# Antibody variants against a DUF5615 domain-containing protein

This site on an archaeal DUF5615 domain-containing protein poses a mixed chemical problem: its largely helical surface sets aromatic and aliphatic side chains among charges of both signs. A binder must cover the nonpolar patches without stranding those charges. All structures and outcomes here are computed predictions, and experiments could disagree.

Target: MAAWQFLLDENIDPKVATYLEKEELVAEHVRDTLGQGADDKDDVLPYARENGRIIVTSDVKDFGTLPSDTHTGIILLYDDTMPAYRVASALIRLVDTYPSRDEFPGREELDAWA

Starting antibody Fv: VH: QVQLVQSGAEVKKPGASVKVSCKGSGYGILFATIHWVRQAPGQRLEWIGEIFLFDGETKYNQKFKGRVTLTVDISASTAYMELSSLRSEDTAVYYCARDRVYYGAPWFFIWGQGTLVTVSS VL: DVVMTQSPLSLPVTPGEPASISCRSSQSLLLLNGFWGLNWYLQKPGQSPQLLIYGGSNRASGVPDRFSGSGSGTDFTLKISRVEAEDVGVYYCMQSDQSPYTFGQGTKVEIK

In silico complex, binder last:
């Protein structure tokens, strides 16, 4: 049974990770984990897949159509003006909605829980 | 264990104000939205408003505009509802409730135990 | 405001028999992908309301499978396949499609 483990893409405010950690959720930010200049295809996706991370990103165009066998979960933020505490709130609500990560459908629109 | 615990019953005279507290606990409480709903004797449930605990952002039923104020003490995980200029028609049980939401539509999955407010001269 | 109308308002039942409660809204409660802004609550005697159904047909955690919600558009139904003594109380529908959120009149279910 896989735990909820998030990887926040560079376009997500790093404060989101801080809020999630206060609720004891595991969250990493790409800049802290992979460094500046990390590439989506060559760095972010392989790391997330290898480590079972759910990618949280506002890059809907690049991540929204990925085949399910290329990732271990993607959460899309369409409103990229949403404050960090609202993004964190939506993630917490999403996690609370599913009995476990195994019930997570693999791709979701975060804005639905905002 | 998600819970909402409300303050005790109040008896007030017409023209006074009442402030009901709702202390929340459990997973994600700091990022929860708390709704207020009342039920007068023999009447249907009536939505009063909501408050997001983290930033205190509110939305009100326009029926109560100018008489109700929702506030939060985030350090105590406590929401408050204050209703002013009380009338006998405000006699009701006042509930707080915690929502879940999907595409902007809330449902109230946890309710407080209710607070009876009696307004009589 | 969206007006919610329940029928019947009083529903005496015999244990073991089915029960059905209707709820109509003054406008469509469609949200997205068949998810409806329509919820059902039960208020047992002396208790706070408790959630039964959300989104029109989704059973809340811990709610027995004898409870089911159905409907679409403006017409919704709560069914109890076999009423038990613990099911007595007042049943409310609520629309959450638009603020202010509004409730039906309630349907009192009691043992006859």
């Amino acid at each position: 049974m896989a735990a909820w483990q998030f990887l926040l893409d560079e376009n997500i405010d790093p404060k989101v990770a801080t809020y999630l950690e206060k609720e004891e959720l595991v969250a990493e930010h790409v800049r802290d984990t992979l460094g500046q200049g990390a590439d989506d295809k060559d760095d972010v996706l392989p790391y997330a897949r290898e480590n079972g991370r759910i990618i949280v990103t506002s890059d809907v165009k690049d991540f929204g159509t990925l085949p399910s066998d290329t990732h271990t979960g993607i959460i899309l933020l369409y409103d990229d003006t949403m404050p960090a505490y609202r993004v964190a709130s939506a993630l917490i609500r999403l996690v609370d909605t599913y009995p476990s990560r195994d019930e997570f459908p693999g791709r979701e629109e975060l804005d639905a829980w905002a | 264990q998600v819970q909402l615990v409300q303050s005790g019953a109040e008896v007030k005279k017409p023209g006074a104000s009442v402030k009901v507290s709702c202390k929340g606990s459990g997973y994600g409480i700091l990022f929860a939205t708390i709704h207020w709903v009342r039920q007068a004797p023999g009447q249907r449930l009536e939505w009063i408003g909501e408050i997001f605990l983290f930033d205190g952002e509110t939305k009100y039923n326009q029926k109560f505009k100018g008489r109700v104020t929702l506030t939060v003490d985030i350090s105590a995980s406590t929401a408050y509802m204050e209703l002013s200029s009380l009338r006998s028609e405000d006699t009701a049980v006042y509930y707080c409730a915690r929502d879940r939401v999907y595409y902007g539509a809330p449902w109230f999955f946890i309710w407080g135990q209710g607070t009876l407010v009696t307004v009589s001269s | 405001d969206v007006v919610m109308t329940q029928s019947p308002l009083s529903l005496p039942v015999t244990p073991g028999e089915p029960a059905s409660i209707s709820c109509r809204s003054s406008q469509s409660l469609l949200l997205l992908n068949g998810f409806w802004g329509l919820n059902w609550y039960l208020q047992k005697p002396g208790q706070s309301p408790q959630l039964l159904i959300y989104g029109g047909s989704n059973r809340a955690s811990g709610v027995p499978d004898r409870f089911s919600g159905s409907g679409s558009g403006t017409d919704f139904t709560l069914k109890i396949s076999r009423v038990e003594a613990e099911d007595v109380g007042v049943y409310y529908c609520m629309q959450s499609d638009q603020s202010p959120y509004t409730f039906g009149q309630g349907t009192k279910v009691e043992i006859k």

Residues are numbered sequentially along each chain, not by an antibody scheme. Each trial modifies, and is compared with, the best design so far: the incumbent.

## Heavy-chain Phe31 to Asn, Phe52 to Met, Asp55 to Asn

Heavy-chain Phe31 lies against target Tyr19, Glu23, Ser89 and Ile92, while heavy-chain Phe52 and Asp55 both engage target Tyr85 and Arg86. Changing them to Asn, Met and Asn is predicted to be tolerated, without displacing the incumbent. All three largely lose contact, but the antibody docks differently, which may compensate.

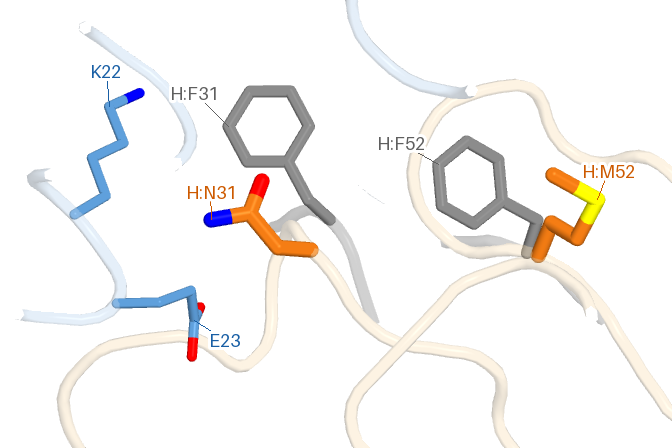
Heavy-chain Phe31 to Asn and Phe52 to Met (old gray, new orange) with target Lys22 and Glu23 (blue), the old binder overlaid on the new pose. Only one of the repeated predictions is pictured each time, with dashes for its possible hydrogen bonds; the text follows the consensus of the predictions, so the two can differ.

## Heavy-chain Arg100 to Asn

Heavy-chain Arg100, salt-bridged to target Asp96, becomes Asn. The predicted gain is large, and the mutation is kept. Asn rests on target Arg93 and hydrogen-bonds to its backbone and to target Thr97. Heavy-chain Arg98 and Asp99 gain salt bridges to target Asp96 and Arg93, respectively, suggesting that a compact, neutral residue lets neighboring charges pair.

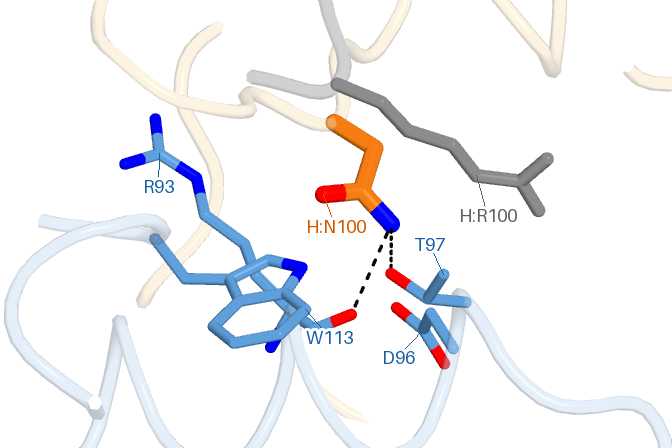
Heavy-chain Arg100 to Asn with target Arg93, Asp96 and Thr97.

## Heavy-chain Gly28 to Trp, Tyr102 to Leu

Trp replaces heavy-chain Gly28, whose backbone hydrogen-bonds to target Glu23, and Leu replaces heavy-chain Tyr102, which covers target Ala112 and Trp113. The variant is expected to be a much weaker binder. Trp finds no stable partner, and Leu moves to target Tyr85, Arg86 and Ser89 as the antibody shifts, perhaps to accommodate the indole.

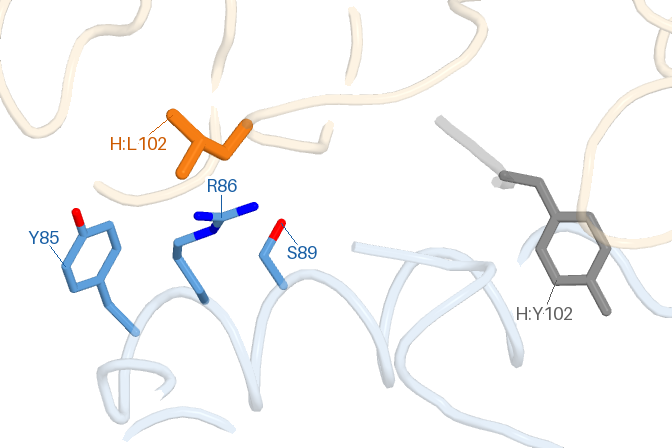
Heavy-chain Tyr102 to Leu with target Tyr85, Arg86 and Ser89, the old binder overlaid on the new pose.

## Heavy-chain Gly28 to Lys, Phe52 to Tyr

Heavy-chain Gly28, beside target Glu23, becomes Lys, and heavy-chain Phe52, against target Tyr85, Arg86 and Ser89, becomes Tyr. The pair is predicted to be damaging. Tyr preserves those contacts and Lys pairs with target Asp96, but heavy-chain Tyr27 leaves target Leu25 and Ile92, possibly crowded out by Lys.

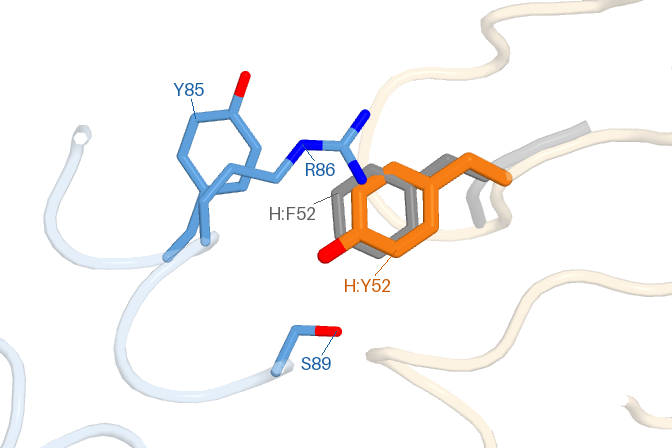
Heavy-chain Phe52 to Tyr with target Tyr85, Arg86 and Ser89.

## Heavy-chain Thr33 to Asn

Heavy-chain Thr33, hydrogen-bonded to target Arg93, becomes Asn. The result is a predicted loss. Asn bonds to the same residue, so the contacts do not explain it.

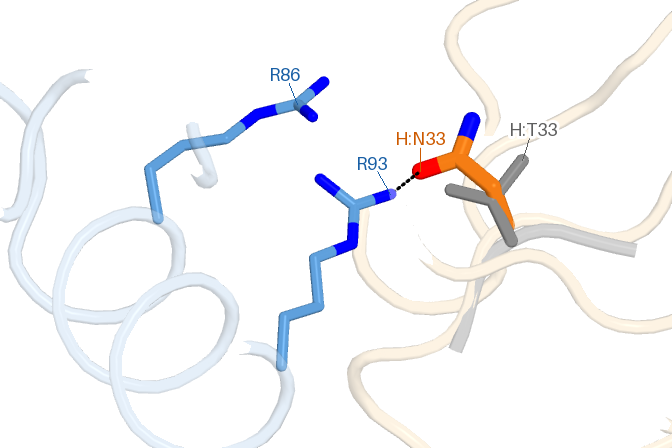
Heavy-chain Thr33 to Asn with target Arg86 and Arg93.

## Heavy-chain Phe31 to Leu, Phe52 to His; light-chain Tyr54 to Val

Heavy-chain Phe31 and Phe52, which share target Tyr85 and Ser89, become Leu and His, while light-chain Tyr54, grazing target Thr97, becomes Val. The variant is predicted to bind far worse. No reliable pose emerges, so lost phenyl packing is only a plausible cause.

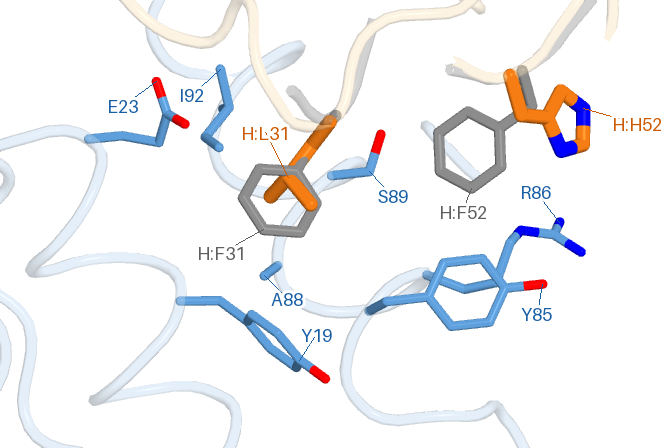
Heavy-chain Phe31 to Leu and Phe52 to His with target Tyr19, Tyr85, Ser89 and Ile92.

## Heavy-chain Gly28 to Arg, Tyr102 to Val

Arg replaces heavy-chain Gly28 at target Glu23, and Val replaces heavy-chain Tyr102 at target Ala112 and Trp113. A large predicted loss follows. Like Lys, Arg reaches target Asp96 while heavy-chain Tyr27 loses its nonpolar contacts. Val retains only target Trp113, so either mutation could be responsible.

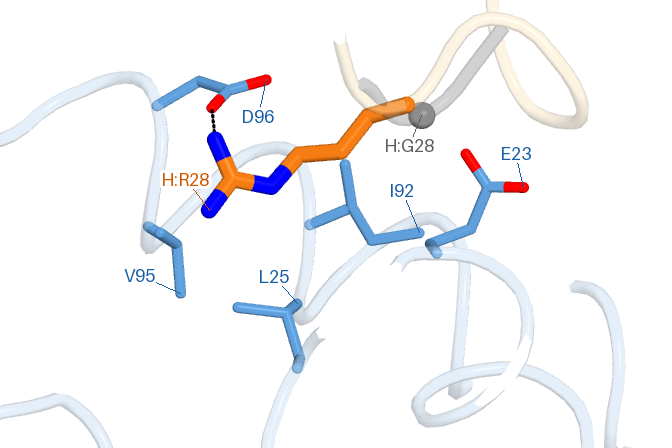
Heavy-chain Gly28 to Arg with target Glu23, Leu25, Ile92 and Asp96.

## Heavy-chain Asp55 to Glu, Phe109 to Pro

Heavy-chain Asp55, bonded to target Tyr85 and Arg86, becomes Glu, and heavy-chain Phe109, brushing target Asp96, becomes Pro. The pair is predicted to be advantageous and carries forward. Glu keeps the hydrogen bond to target Tyr85 but loses the salt bridge, and Pro makes no lasting contact. Proline might favorably constrain CDR-H3, though neither mutation is tested alone.

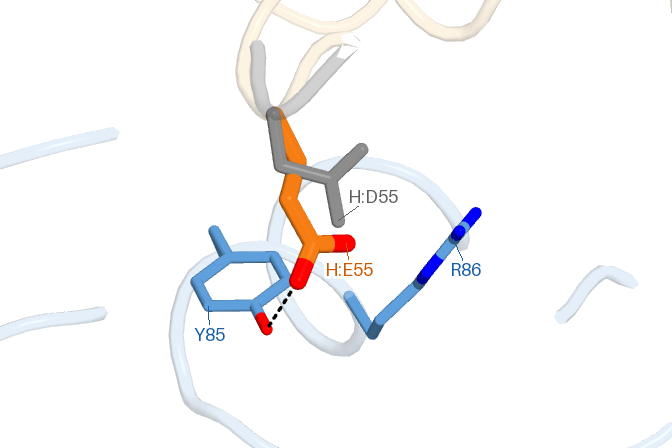
Heavy-chain Asp55 to Glu with target Tyr85 and Arg86.

## Heavy-chain Phe52 to Trp; light-chain Tyr54 to His

Heavy-chain Phe52, seated on target Tyr85, Arg86 and Ser89, becomes Trp, and light-chain Tyr54, skimming target Thr97, becomes His. A much weaker binder is expected. His makes no stable contact, Trp misses target Ser89, and heavy-chain Phe31 loses its backbone hydrogen bond to that serine. The larger ring may fit poorly.

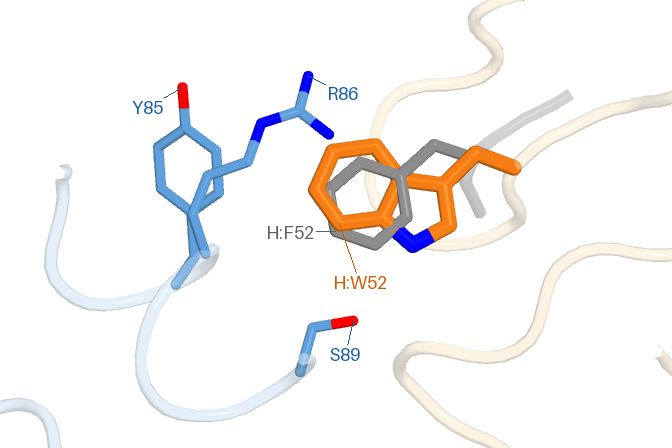
Heavy-chain Phe52 to Trp with target Tyr85, Arg86 and Ser89.

## Heavy-chain Phe54 to Trp, Glu55 to Phe

Trp replaces heavy-chain Phe54, which touches target Tyr19 and Tyr85, and Phe replaces heavy-chain Glu55, hydrogen-bonded to the latter. This is predicted to be severely damaging. Both positions keep their packing partners, but the hydrogen bond disappears and heavy-chain Phe52 leaves target Arg86, suggesting an overcrowded CDR-H2.

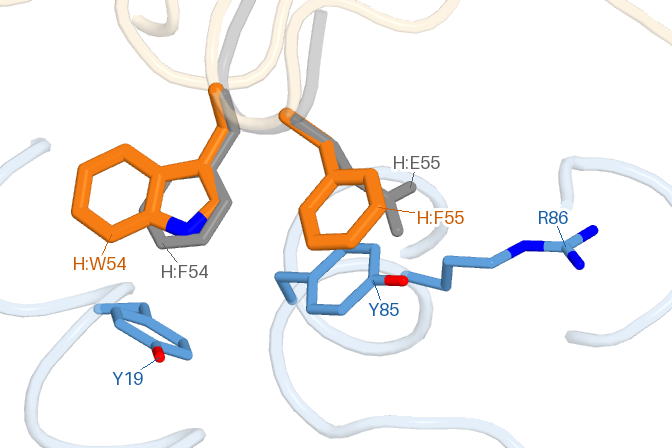
Heavy-chain Phe54 to Trp and Glu55 to Phe with target Tyr19, Tyr85 and Arg86.

## Heavy-chain Thr33 to Ile, Phe52 to Met, Tyr103 to Ala

Heavy-chain Thr33 and Tyr103, hydrogen-bonded to target Arg93 and Glu109 respectively, become Ile and Ala. Heavy-chain Phe52, spanning target Tyr85, Arg86 and Ser89, becomes Met. Predicted binding is far worse. Both hydroxyl bonds vanish and Met touches only target Tyr85, although Ala keeps a backbone bond to target Ala112. The losses probably accumulate.

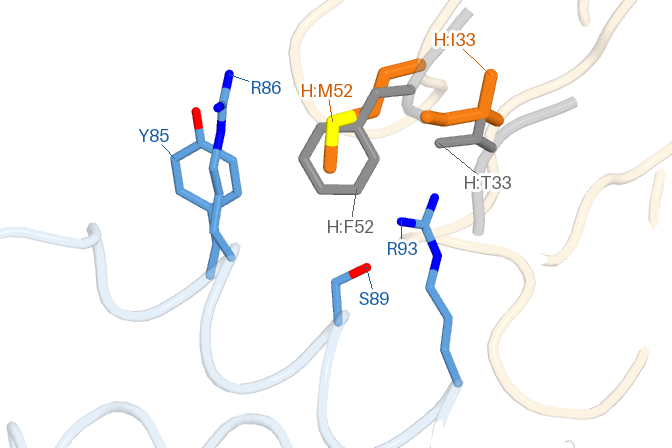
Heavy-chain Phe52 to Met and Thr33 to Ile with target Tyr85, Arg86, Ser89 and Arg93.

## Heavy-chain Thr33 to Asn, repeated

Asn again replaces heavy-chain Thr33 opposite target Arg93, now alongside heavy-chain Glu55 and Pro109. The variant is predicted to bind worse. The hydrogen bond again survives, hinting that threonine's shape also matters.

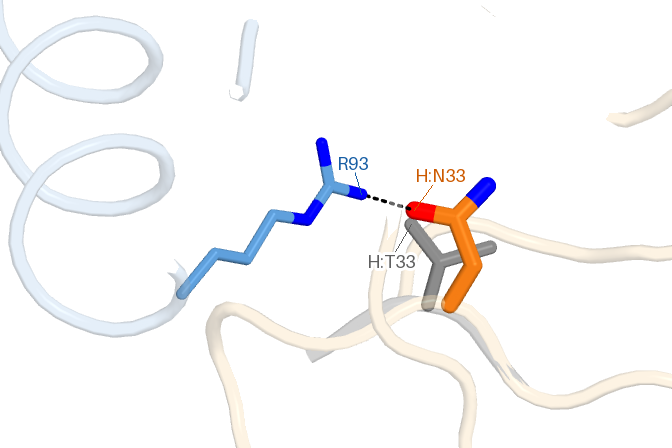
Heavy-chain Thr33 to Asn with target Arg93.

## Heavy-chain Asn100 to Arg; light-chain Gly56 to Ala, Ser99 to Asp

Heavy-chain Asn100, bonded to target Arg93 and Thr97, reverts to Arg, while light-chain Gly56 and Ser99, neither in stable contact, become Ala and Asp. The combination brings a predicted loss. Arg bridges target Glu23 and Asp96 in a shifted pose, and the light-chain positions remain uninvolved. Heavy-chain Gly28 and Phe31 lose their backbone hydrogen bonds, which may outweigh the new ion pairs.

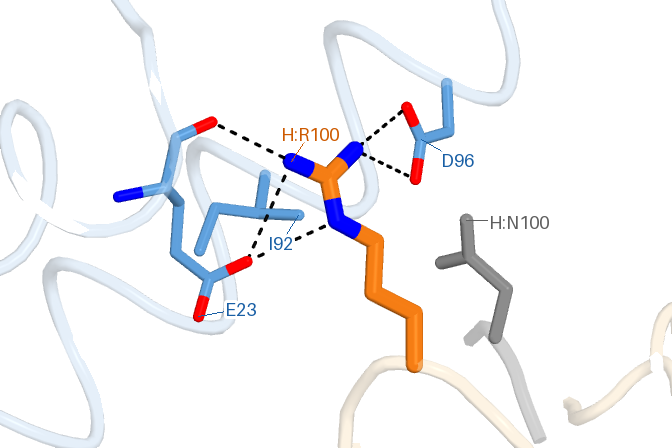
Heavy-chain Asn100 to Arg with target Glu23, Ile92 and Asp96, the old binder overlaid on the new pose.

## Heavy-chain Phe31 to Leu, Asn100 to Tyr

Leu replaces heavy-chain Phe31, whose target neighbors include Tyr19, Tyr85 and Ile92, and Tyr replaces heavy-chain Asn100 at target Arg93 and Thr97. The variant is expected to be a far weaker binder. Its placement is too uncertain to interpret, as in the other trial with heavy-chain Leu31, though neither isolates that mutation.

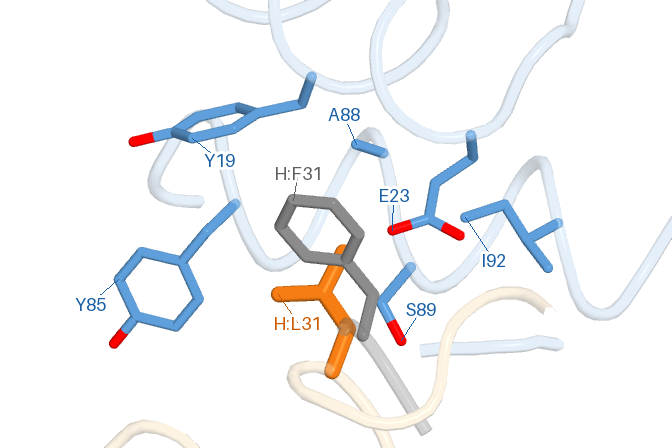
Heavy-chain Phe31 to Leu with target Tyr19, Tyr85, Ser89 and Ile92.

## Heavy-chain Ala32 to Phe, Glu55 to Asp; light-chain Trp36 to Gln

Heavy-chain Ala32 and light-chain Trp36, both lacking stable target contacts, become Phe and Gln, while heavy-chain Glu55, on target Tyr85, returns to Asp. The variant is predicted to bind better and becomes the incumbent. Phe covers target Ile92, Arg93 and Asp96, Asp regains the salt bridge to target Arg86, and Gln stays uninvolved. Heavy-chain Asn100 adds a hydrogen bond to target Asp96, although heavy-chain Asp99 loses its salt bridge. Added packing and restored pairing may both contribute.

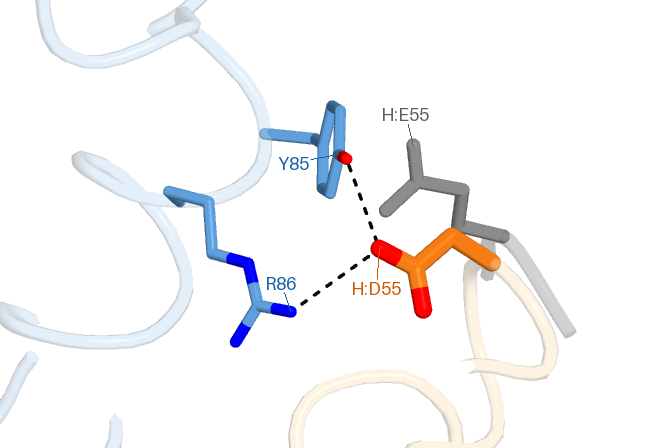
Heavy-chain Glu55 to Asp with target Tyr85 and Arg86.

## Heavy-chain Phe31 to Tyr, Phe32 to Lys, Tyr102 to His

Heavy-chain Phe31 and Phe32, which share target Ile92, become Tyr and Lys, and heavy-chain Tyr102, on target Ala112 and Trp113, becomes His. The predicted loss is large. Tyr and His keep most partners, while Lys pairs with target Asp96 but abandons Ile92. Heavy-chain Tyr103 also loses its bond to target Glu109. The new ion pair apparently cannot compensate.

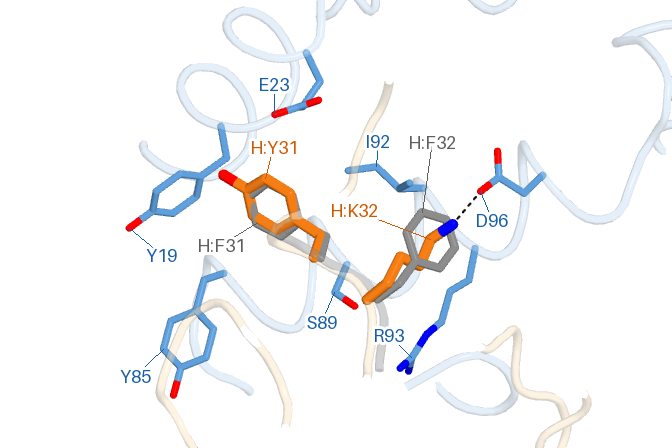
Heavy-chain Phe31 to Tyr and Phe32 to Lys with target Tyr19, Ile92, Arg93 and Asp96.

## Heavy-chain Phe32 to Tyr, Phe52 to Gln, Tyr102 to Arg

Heavy-chain Phe32, Phe52 and Tyr102, whose target partners include Ile92, Tyr85 and Trp113 respectively, become Tyr, Gln and Arg. The set is predicted to be damaging. Tyr hydrogen-bonds to target Asp96 and Arg pairs with target Glu108, but Gln only grazes target Arg86, and heavy-chain Tyr103 loses its bond to target Glu109. Reduced aromatic packing is a likely contributor.

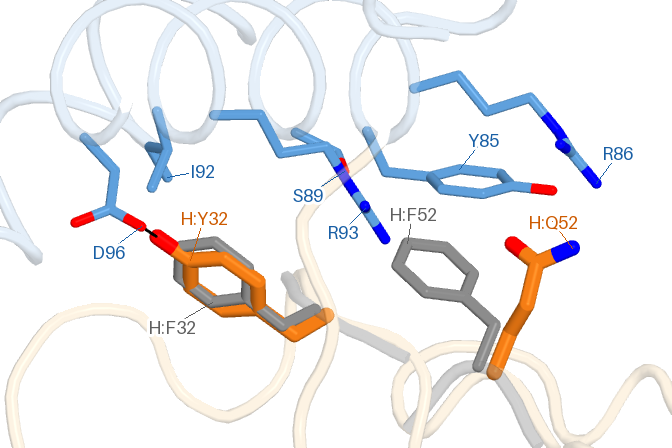
Heavy-chain Phe32 to Tyr and Phe52 to Gln with target Tyr85, Arg86, Ile92 and Asp96.

## The resulting design

The best design combines heavy-chain Ala32 to Phe, Arg100 to Asn and Phe109 to Pro with light-chain Trp36 to Gln. It has a confidently modelled interface and is expected to be a much stronger binder than the start.

Sequence: VH: QVQLVQSGAEVKKPGASVKVSCKGSGYGILFFTIHWVRQAPGQRLEWIGEIFLFDGETKYNQKFKGRVTLTVDISASTAYMELSSLRSEDTAVYYCARDNVYYGAPWFPIWGQGTLVTVSS VL: DVVMTQSPLSLPVTPGEPASISCRSSQSLLLLNGFQGLNWYLQKPGQSPQLLIYGGSNRASGVPDRFSGSGSGTDFTLKISRVEAEDVGVYYCMQSDQSPYTFGQGTKVEIK

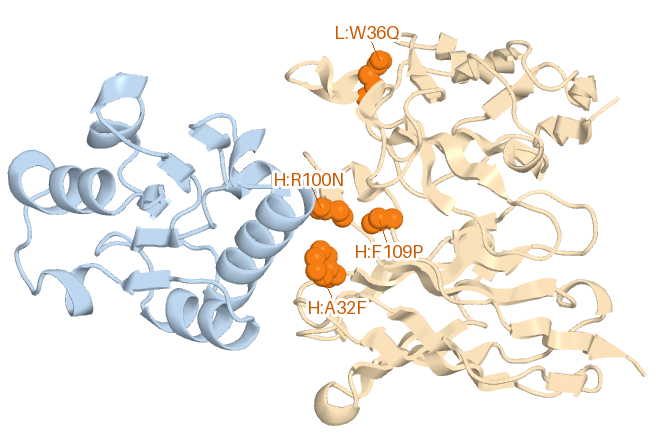
The whole complex, with the target pale blue, the binder pale orange and side chains differing from the start as orange spheres.

## What this target favors

The predictions favor an interface carried by the heavy chain, with Phe at positions 31, 32, 52 and 54 covering the helical surface around target Tyr19, Tyr85, Ser89 and Ile92. Heavy-chain Tyr27 extends this to target Leu25, while heavy-chain Val101, Tyr102 and Tyr103 together hold target Glu109, Ala112 and Trp113.

Among polar residues, single mutations support heavy-chain Asn100 over Arg and Thr33 over Asn, both beside target Arg93. Combined mutations, which are less conclusive, support an acid at heavy-chain position 55 facing target Tyr85, and Gly at heavy-chain position 28 beside target Glu23.

For this pose, the predictions argue against bulk at heavy-chain position 28, enlarging or removing the central phenyl rings, and adding salt bridges at the expense of packing or backbone hydrogen bonds.